Redesigning a minibinder for methionyl-tRNA formyltransferase

The target is methionyl-tRNA formyltransferase from Bacillaceae.

Target sequence: MKKIIFMGTPDFAVPVLERLIEEGYHIDLVVTQPDRPRGRKKILSPPPVKVAAEKYSIPVFQPEKIKDNYQEIEERNPDLIVTAAFGQLLPKGLLDIPVYGCINVHASLLPHLRGGAPIHYALLKGHKKQGYRLCIWRKDWMQEM

Starting binder: DILEKFSEIFLEFVKESPFSSVTMEWTDKNGKTLEFTYEKSDKGSTIKYKLNDDKELVKLIEV

All structures here are generated by computer, and the effects on binding are predicted from them, not measured.

What does F19D+T23Q do to the starting binder, our first baseline? Its loop residue F19 rests on target P15, A107, S108 and L109, while T23 pairs backbone to backbone with target H106.

Prediction: The variant ranks lower and has no reliable pose. Putting a charge where a ring covered a largely nonpolar patch is a plausible cause, though T23Q may contribute.

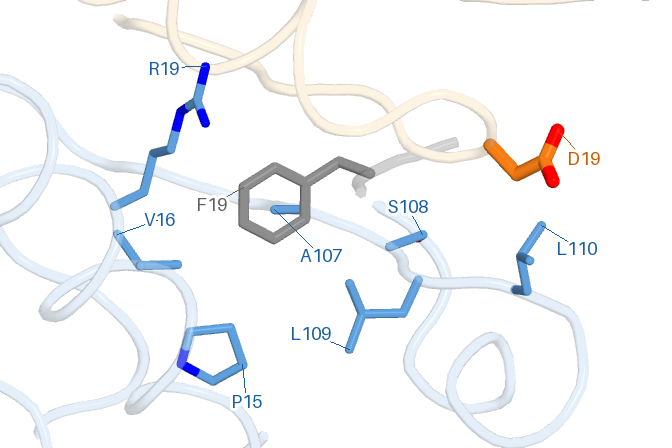
F19D overlaid on the baseline pose near target P15, A107 and L109, with the old side chain gray, the new one orange and target residues blue. Dashes in these pictures mark polar contacts in a single prediction; some don't hold up in repeat predictions, and the text doesn't count them.

How does F6Y+F13R fare in the binder's helix? F6 touches target I103, and F13 lies against target V16, R19 and L20.

Prediction: Computed binding goes down, with the binder's placement uncertain. Both substitutions add polarity at hydrophobic contacts, and arginine may also be repelled by target R19.

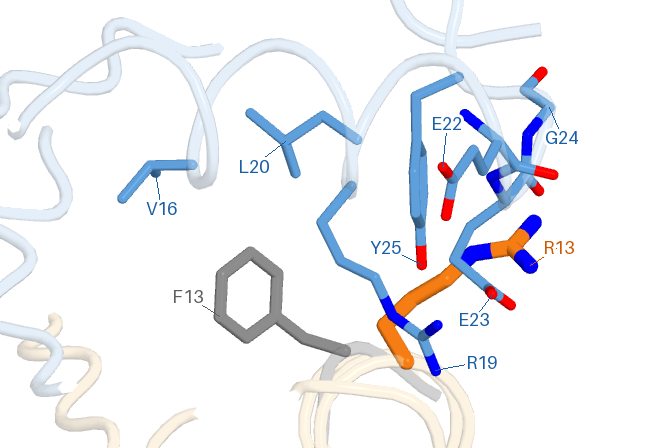
F13R overlaid on the baseline pose beside target V16, R19 and L20.

What about K5E+K15R? Binder K5 has no lasting contact, and K15 makes a hydrogen bond involving backbone with target R19.

Prediction: The modelled interface improves, making this the baseline. E5 hydrogen-bonds to target Y25, while R15 has no stable partner. In the shifted pose, binder I2 reaches target L80 and F6 gains target L20 and Y25. A better-seated helix may outweigh the lost hydrogen bonds to target R19.

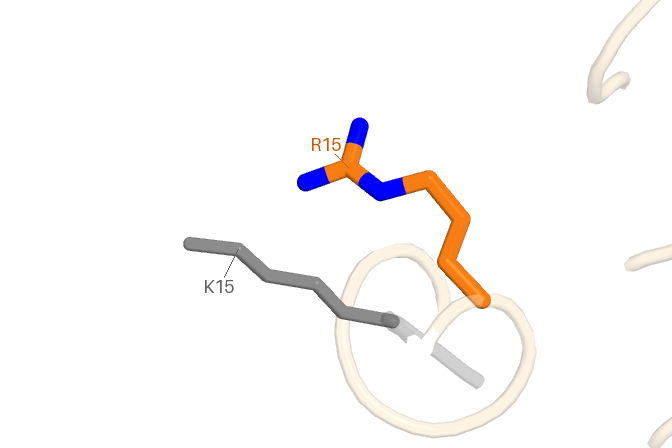
K15R, with the old binder overlaid on the new pose and no target residue near enough to draw.

Where does D1S+S7A+F19Y lead? Binder D1 and S7 have no regular partners, while F19 now sits on target F12, A107, S108 and L109.

Prediction: This step is predicted to weaken binding. Y19 keeps only target F12 and A107, and binder S20 loses its backbone pairing with target S108. The added hydroxyl may unsettle this loop, but it is not tested alone.

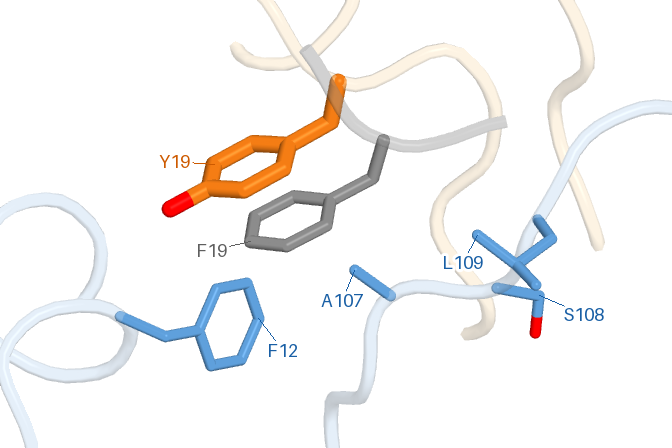
F19Y beside target F12, A107, S108 and L109.

What happens with F6Y+K59M? Binder F6 is now surrounded by target L20, Y25, L80, V82 and I103, and K59 touches target I119.

Prediction: The variant ranks far lower, and no dependable pose emerges. Such a greasy pocket probably accommodates a hydroxyl poorly, although K59M could share the blame.

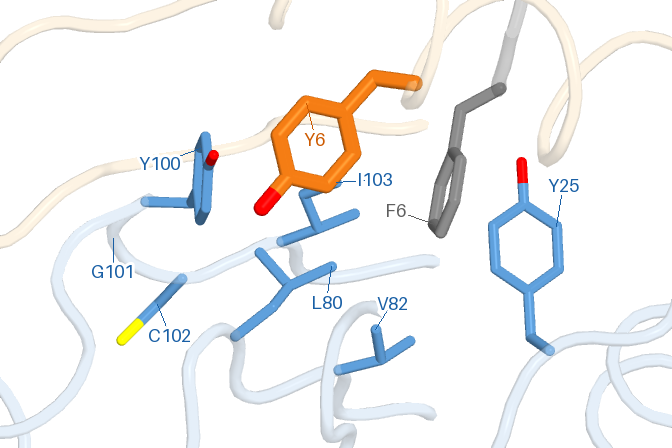
F6Y overlaid on the baseline pose among target Y25, L80, V82 and I103.

Does Y49H+L51N matter? In the binder's third strand, Y49 grazes target W137 and L51 has no consistent contact.

Prediction: The pair is predicted to be tolerated, with little change, and the baseline stays. The pose shifts and both new residues meet target W141, to no evident benefit.

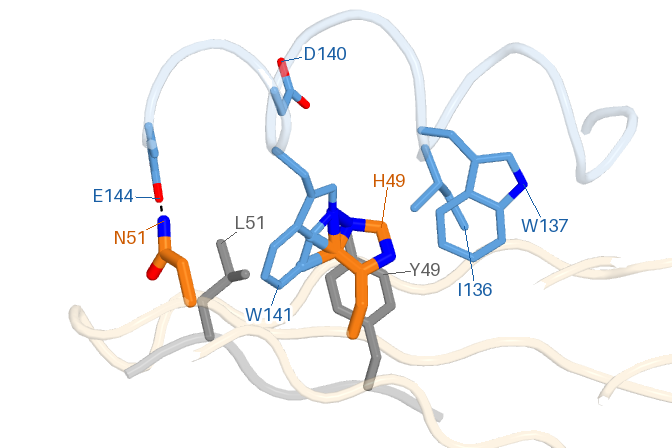
Y49H+L51N near target W137 and W141.

What is the effect of F10P+E12D+L57I? Binder F10 leans on target V16 and V105, E12 brushes target R19, and L57 has no settled partner.

Prediction: The modelled interface deteriorates sharply, leaving no trustworthy pose. Proline is the likeliest culprit, since it removes an aromatic contact and lacks the backbone NH that a helix needs.

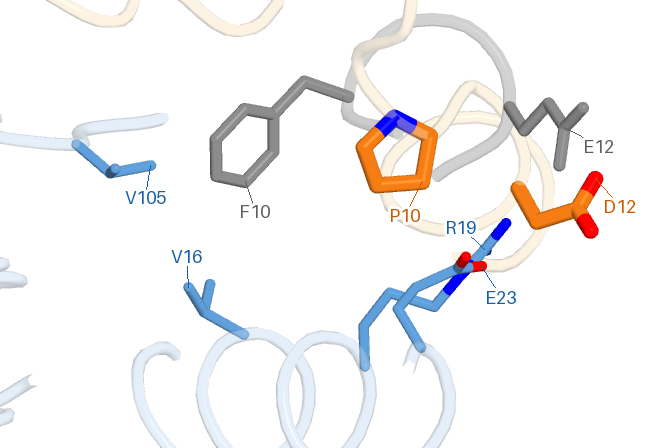
F10P+E12D overlaid on the baseline pose near target V16, R19 and V105.

How about L3F+E56W? Neither binder residue touches the target consistently.

Prediction: Computed binding stays about level, so neither is kept. F3 reaches target I103, while W56 finds no partner. Gains and losses may cancel as the helix shifts, with binder I2, for example, trading target L80 for Y25.

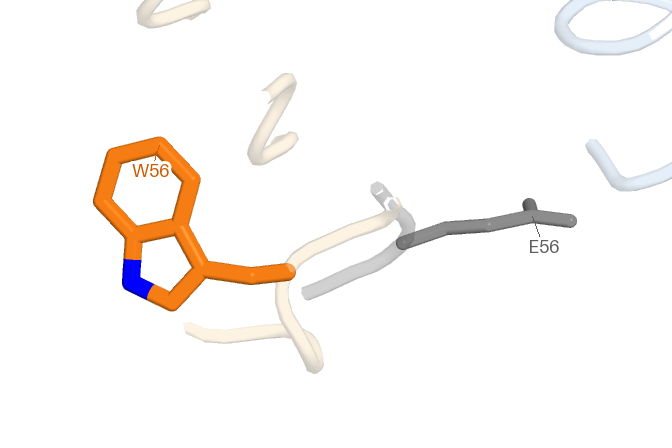
E56W, with the old binder overlaid on the new pose and no target residue within drawing range.

What comes of F6L+E56K? Binder F6 occupies the pocket around target L20, L80 and I103, while E56 makes no regular contact.

Prediction: The combination is predicted to be damaging, and its pose is uncertain. Leucine is hydrophobic but smaller, so it may underfill the pocket. With the tyrosine variants, this suggests a specific fit for phenylalanine.

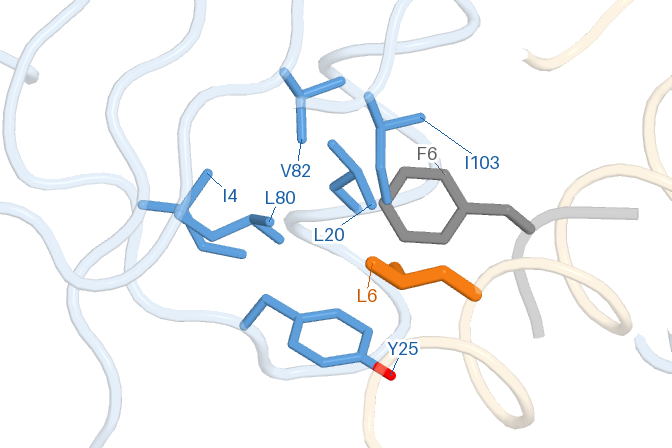
F6L among target L20, Y25, L80, V82 and I103.

What does I2L+I47V change? Binder I2 rests against target L80, and I47 has no persistent contact.

Prediction: The variant ranks higher and becomes the baseline. The pose shifts and L2 lies against target K2 and Y100, while V47 still has no partner. Leucine's different branching and greater liking for helices may suit this end of the binder.

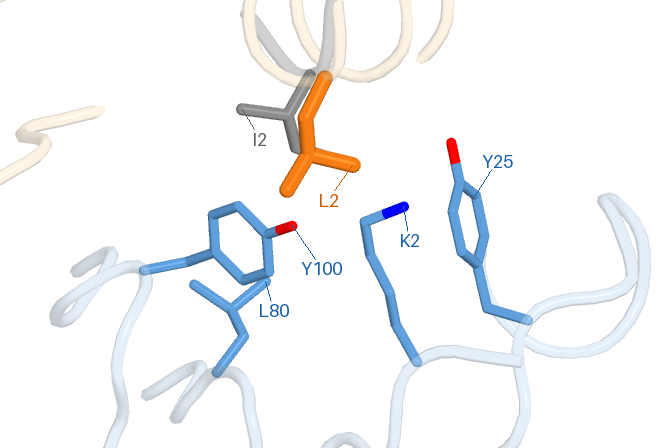
I2L near target K2, L80 and Y100, with the old binder overlaid on the new pose.

How does the interface respond to I9W+V22W? Binder I9 contacts target E23 and Y25, and V22 skims target V105, H106 and A107.

Prediction: Computed binding goes down steeply. W9 adds target R19 and L20, and W22 presses on target F12, V16, V105 and A107. But binder F10 loses target V16 and V105, and E5 loses its hydrogen bond. The bulky rings appear to displace contacts that matter more.

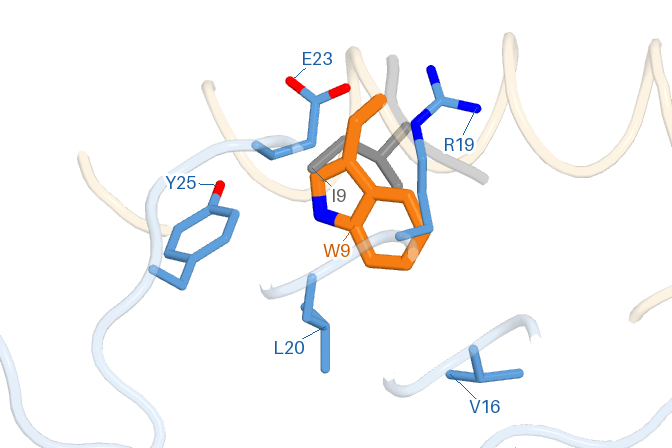
I9W near target R19, L20, E23 and Y25, with the old binder overlaid on the new pose.

What follows from E8D+F19Y? Binder E8 has no steady partner, while F19 covers target F12, A107, S108 and L109.

Prediction: This step is predicted to weaken binding greatly. Y19 again loses target S108 and L109, and binder F13 leaves target R19. A new salt bridge from binder E4 to target R138 does not compensate. Besides the tyrosine, aspartate's low helix propensity could contribute.

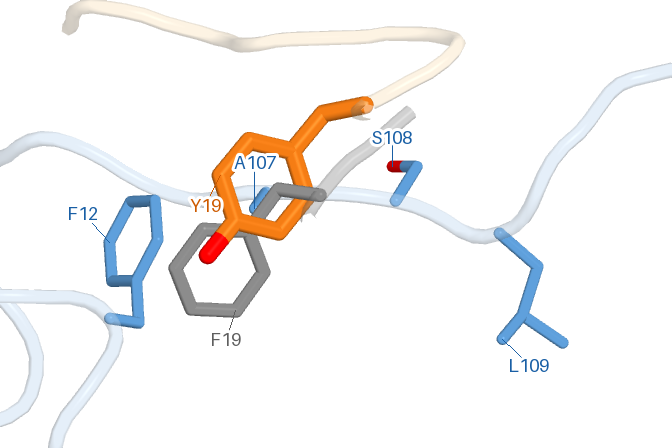
F19Y with target F12, A107, S108 and L109.

What about E12Q+K55F? Binder E12 only grazes target R19, and K55 makes no lasting contact.

Prediction: The pair is predicted to be advantageous and is carried forward. Q12 still grazes target R19, F55 lies against target K125, and binder L51 gains target Y121. Removing a negative charge near target E23 may help, as may replacing a lysine with a ring that can rest along K125.

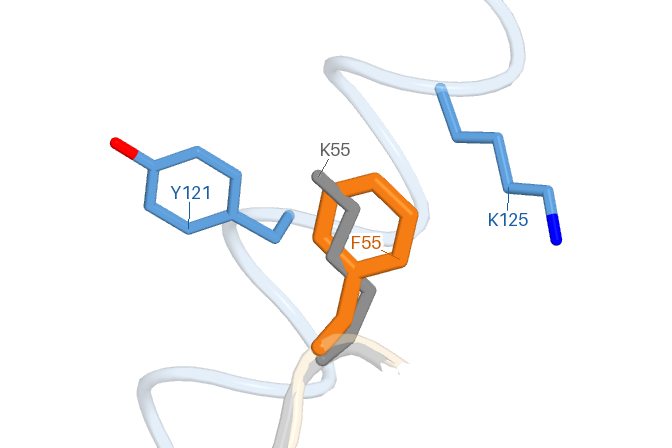
K55F near target Y121 and K125, with the old binder overlaid on the new pose.

How does Q12E+E25D compare? Binder Q12 brushes target R19, and E25 pairs through its backbone with target N104.

Prediction: It ranks much lower. The restored E12 forms a salt bridge with target R19 but sits near the like-charged E23. D25 keeps the backbone pairing, while binder L51 loses target Y121. Repulsion and aspartate's poorer fit in strands are both possible causes.

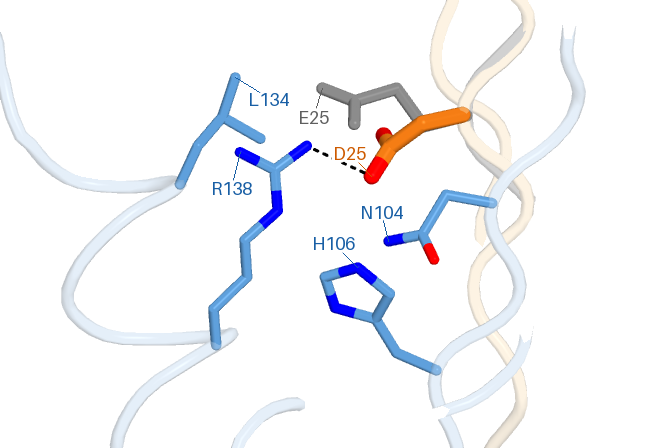
E25D near target N104, H106 and R138, with the old binder overlaid on the new pose.

What does F19Y+L51I bring? Binder F19 sits on target F12, A107, S108 and L109, and L51 touches target Y121.

Prediction: The modelled interface deteriorates markedly. Y19 keeps its neighbours this time, but I51 lets go of target Y121, and binder L2, F6 and F55 shed contacts as the pose shifts. Every F19Y variant has ranked lower, though these contacts do not show why tyrosine would be at fault.

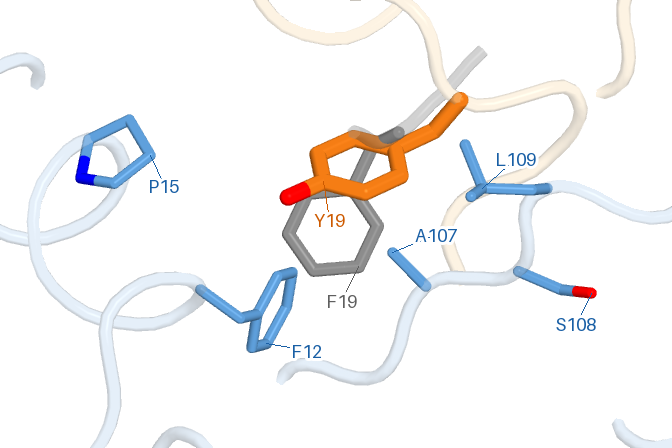
F19Y near target F12, P15, A107, S108 and L109.

Where does D1S+I9L+E35L leave the design? Binder D1 has no regular partner, I9 meets target E23 and Y25, and E35 skims target H120 and Y121.

Prediction: Computed binding goes up, giving a new baseline. L9 adds target R19, and binder W26 gains target L80 as L2 leaves it. S1 and L35 make no stable contacts. Leucine may extend the helix's reach without tryptophan's bulk, though the substitutions cannot be credited separately.

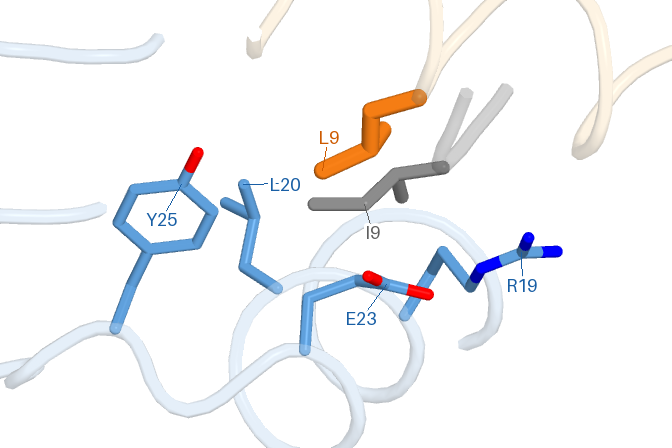
I9L beside target R19, L20, E23 and Y25.

This baseline is the best design overall, ranking far above the start with a confidently predicted interface. It carries D1S+I2L+K5E+I9L+E12Q+K15R+E35L+I47V+K55F.

Final binder: SLLEEFSELFLQFVRESPFSSVTMEWTDKNGKTLLFTYEKSDKGSTVKYKLNDDFELVKLIEV

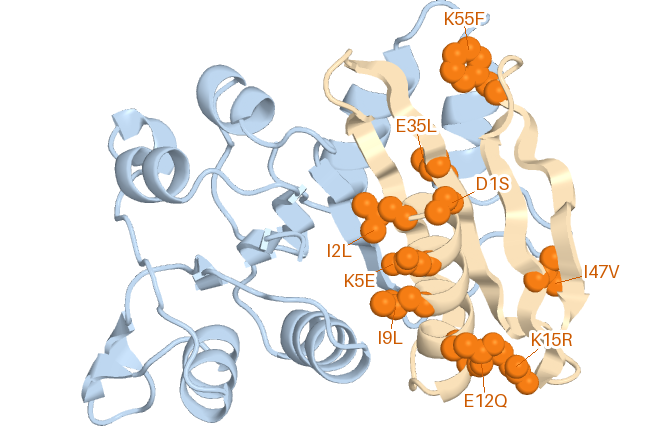
The final complex, with the target pale blue, the binder pale orange and side chains that differ from the start as orange spheres.

The predictions favor a binder that pairs a strand with the target and lays a hydrophobic helix alongside. Binder S20, S21, T23, E25 and T27 make backbone hydrogen bonds along target C102 to S108, while M24 and W26 cover target I103. Phenylalanine is favored at binder position 6 in the pocket of target L20, Y25, L80 and I103, at 10 on target V16 and V105, at 13 on target P15, V16 and R19, and at 19 on target F12 and A107 to L109.

At the edges, the predictions favor leucine at binder positions 2 and 9 and neutral glutamine at 12. Glutamates supply the polar links, with binder E5 hydrogen-bonding to target Y25, and E16 and E25 forming salt bridges with target R19 and R138.

Since substitutions always came in groups, the cautions are inferences. The predictions argue against polar or smaller replacements for those phenylalanines, proline in the helix, tryptophans together at binder positions 9 and 22, and aspartate at 25. Extra contacts bring no predicted benefit when they displace the central ones.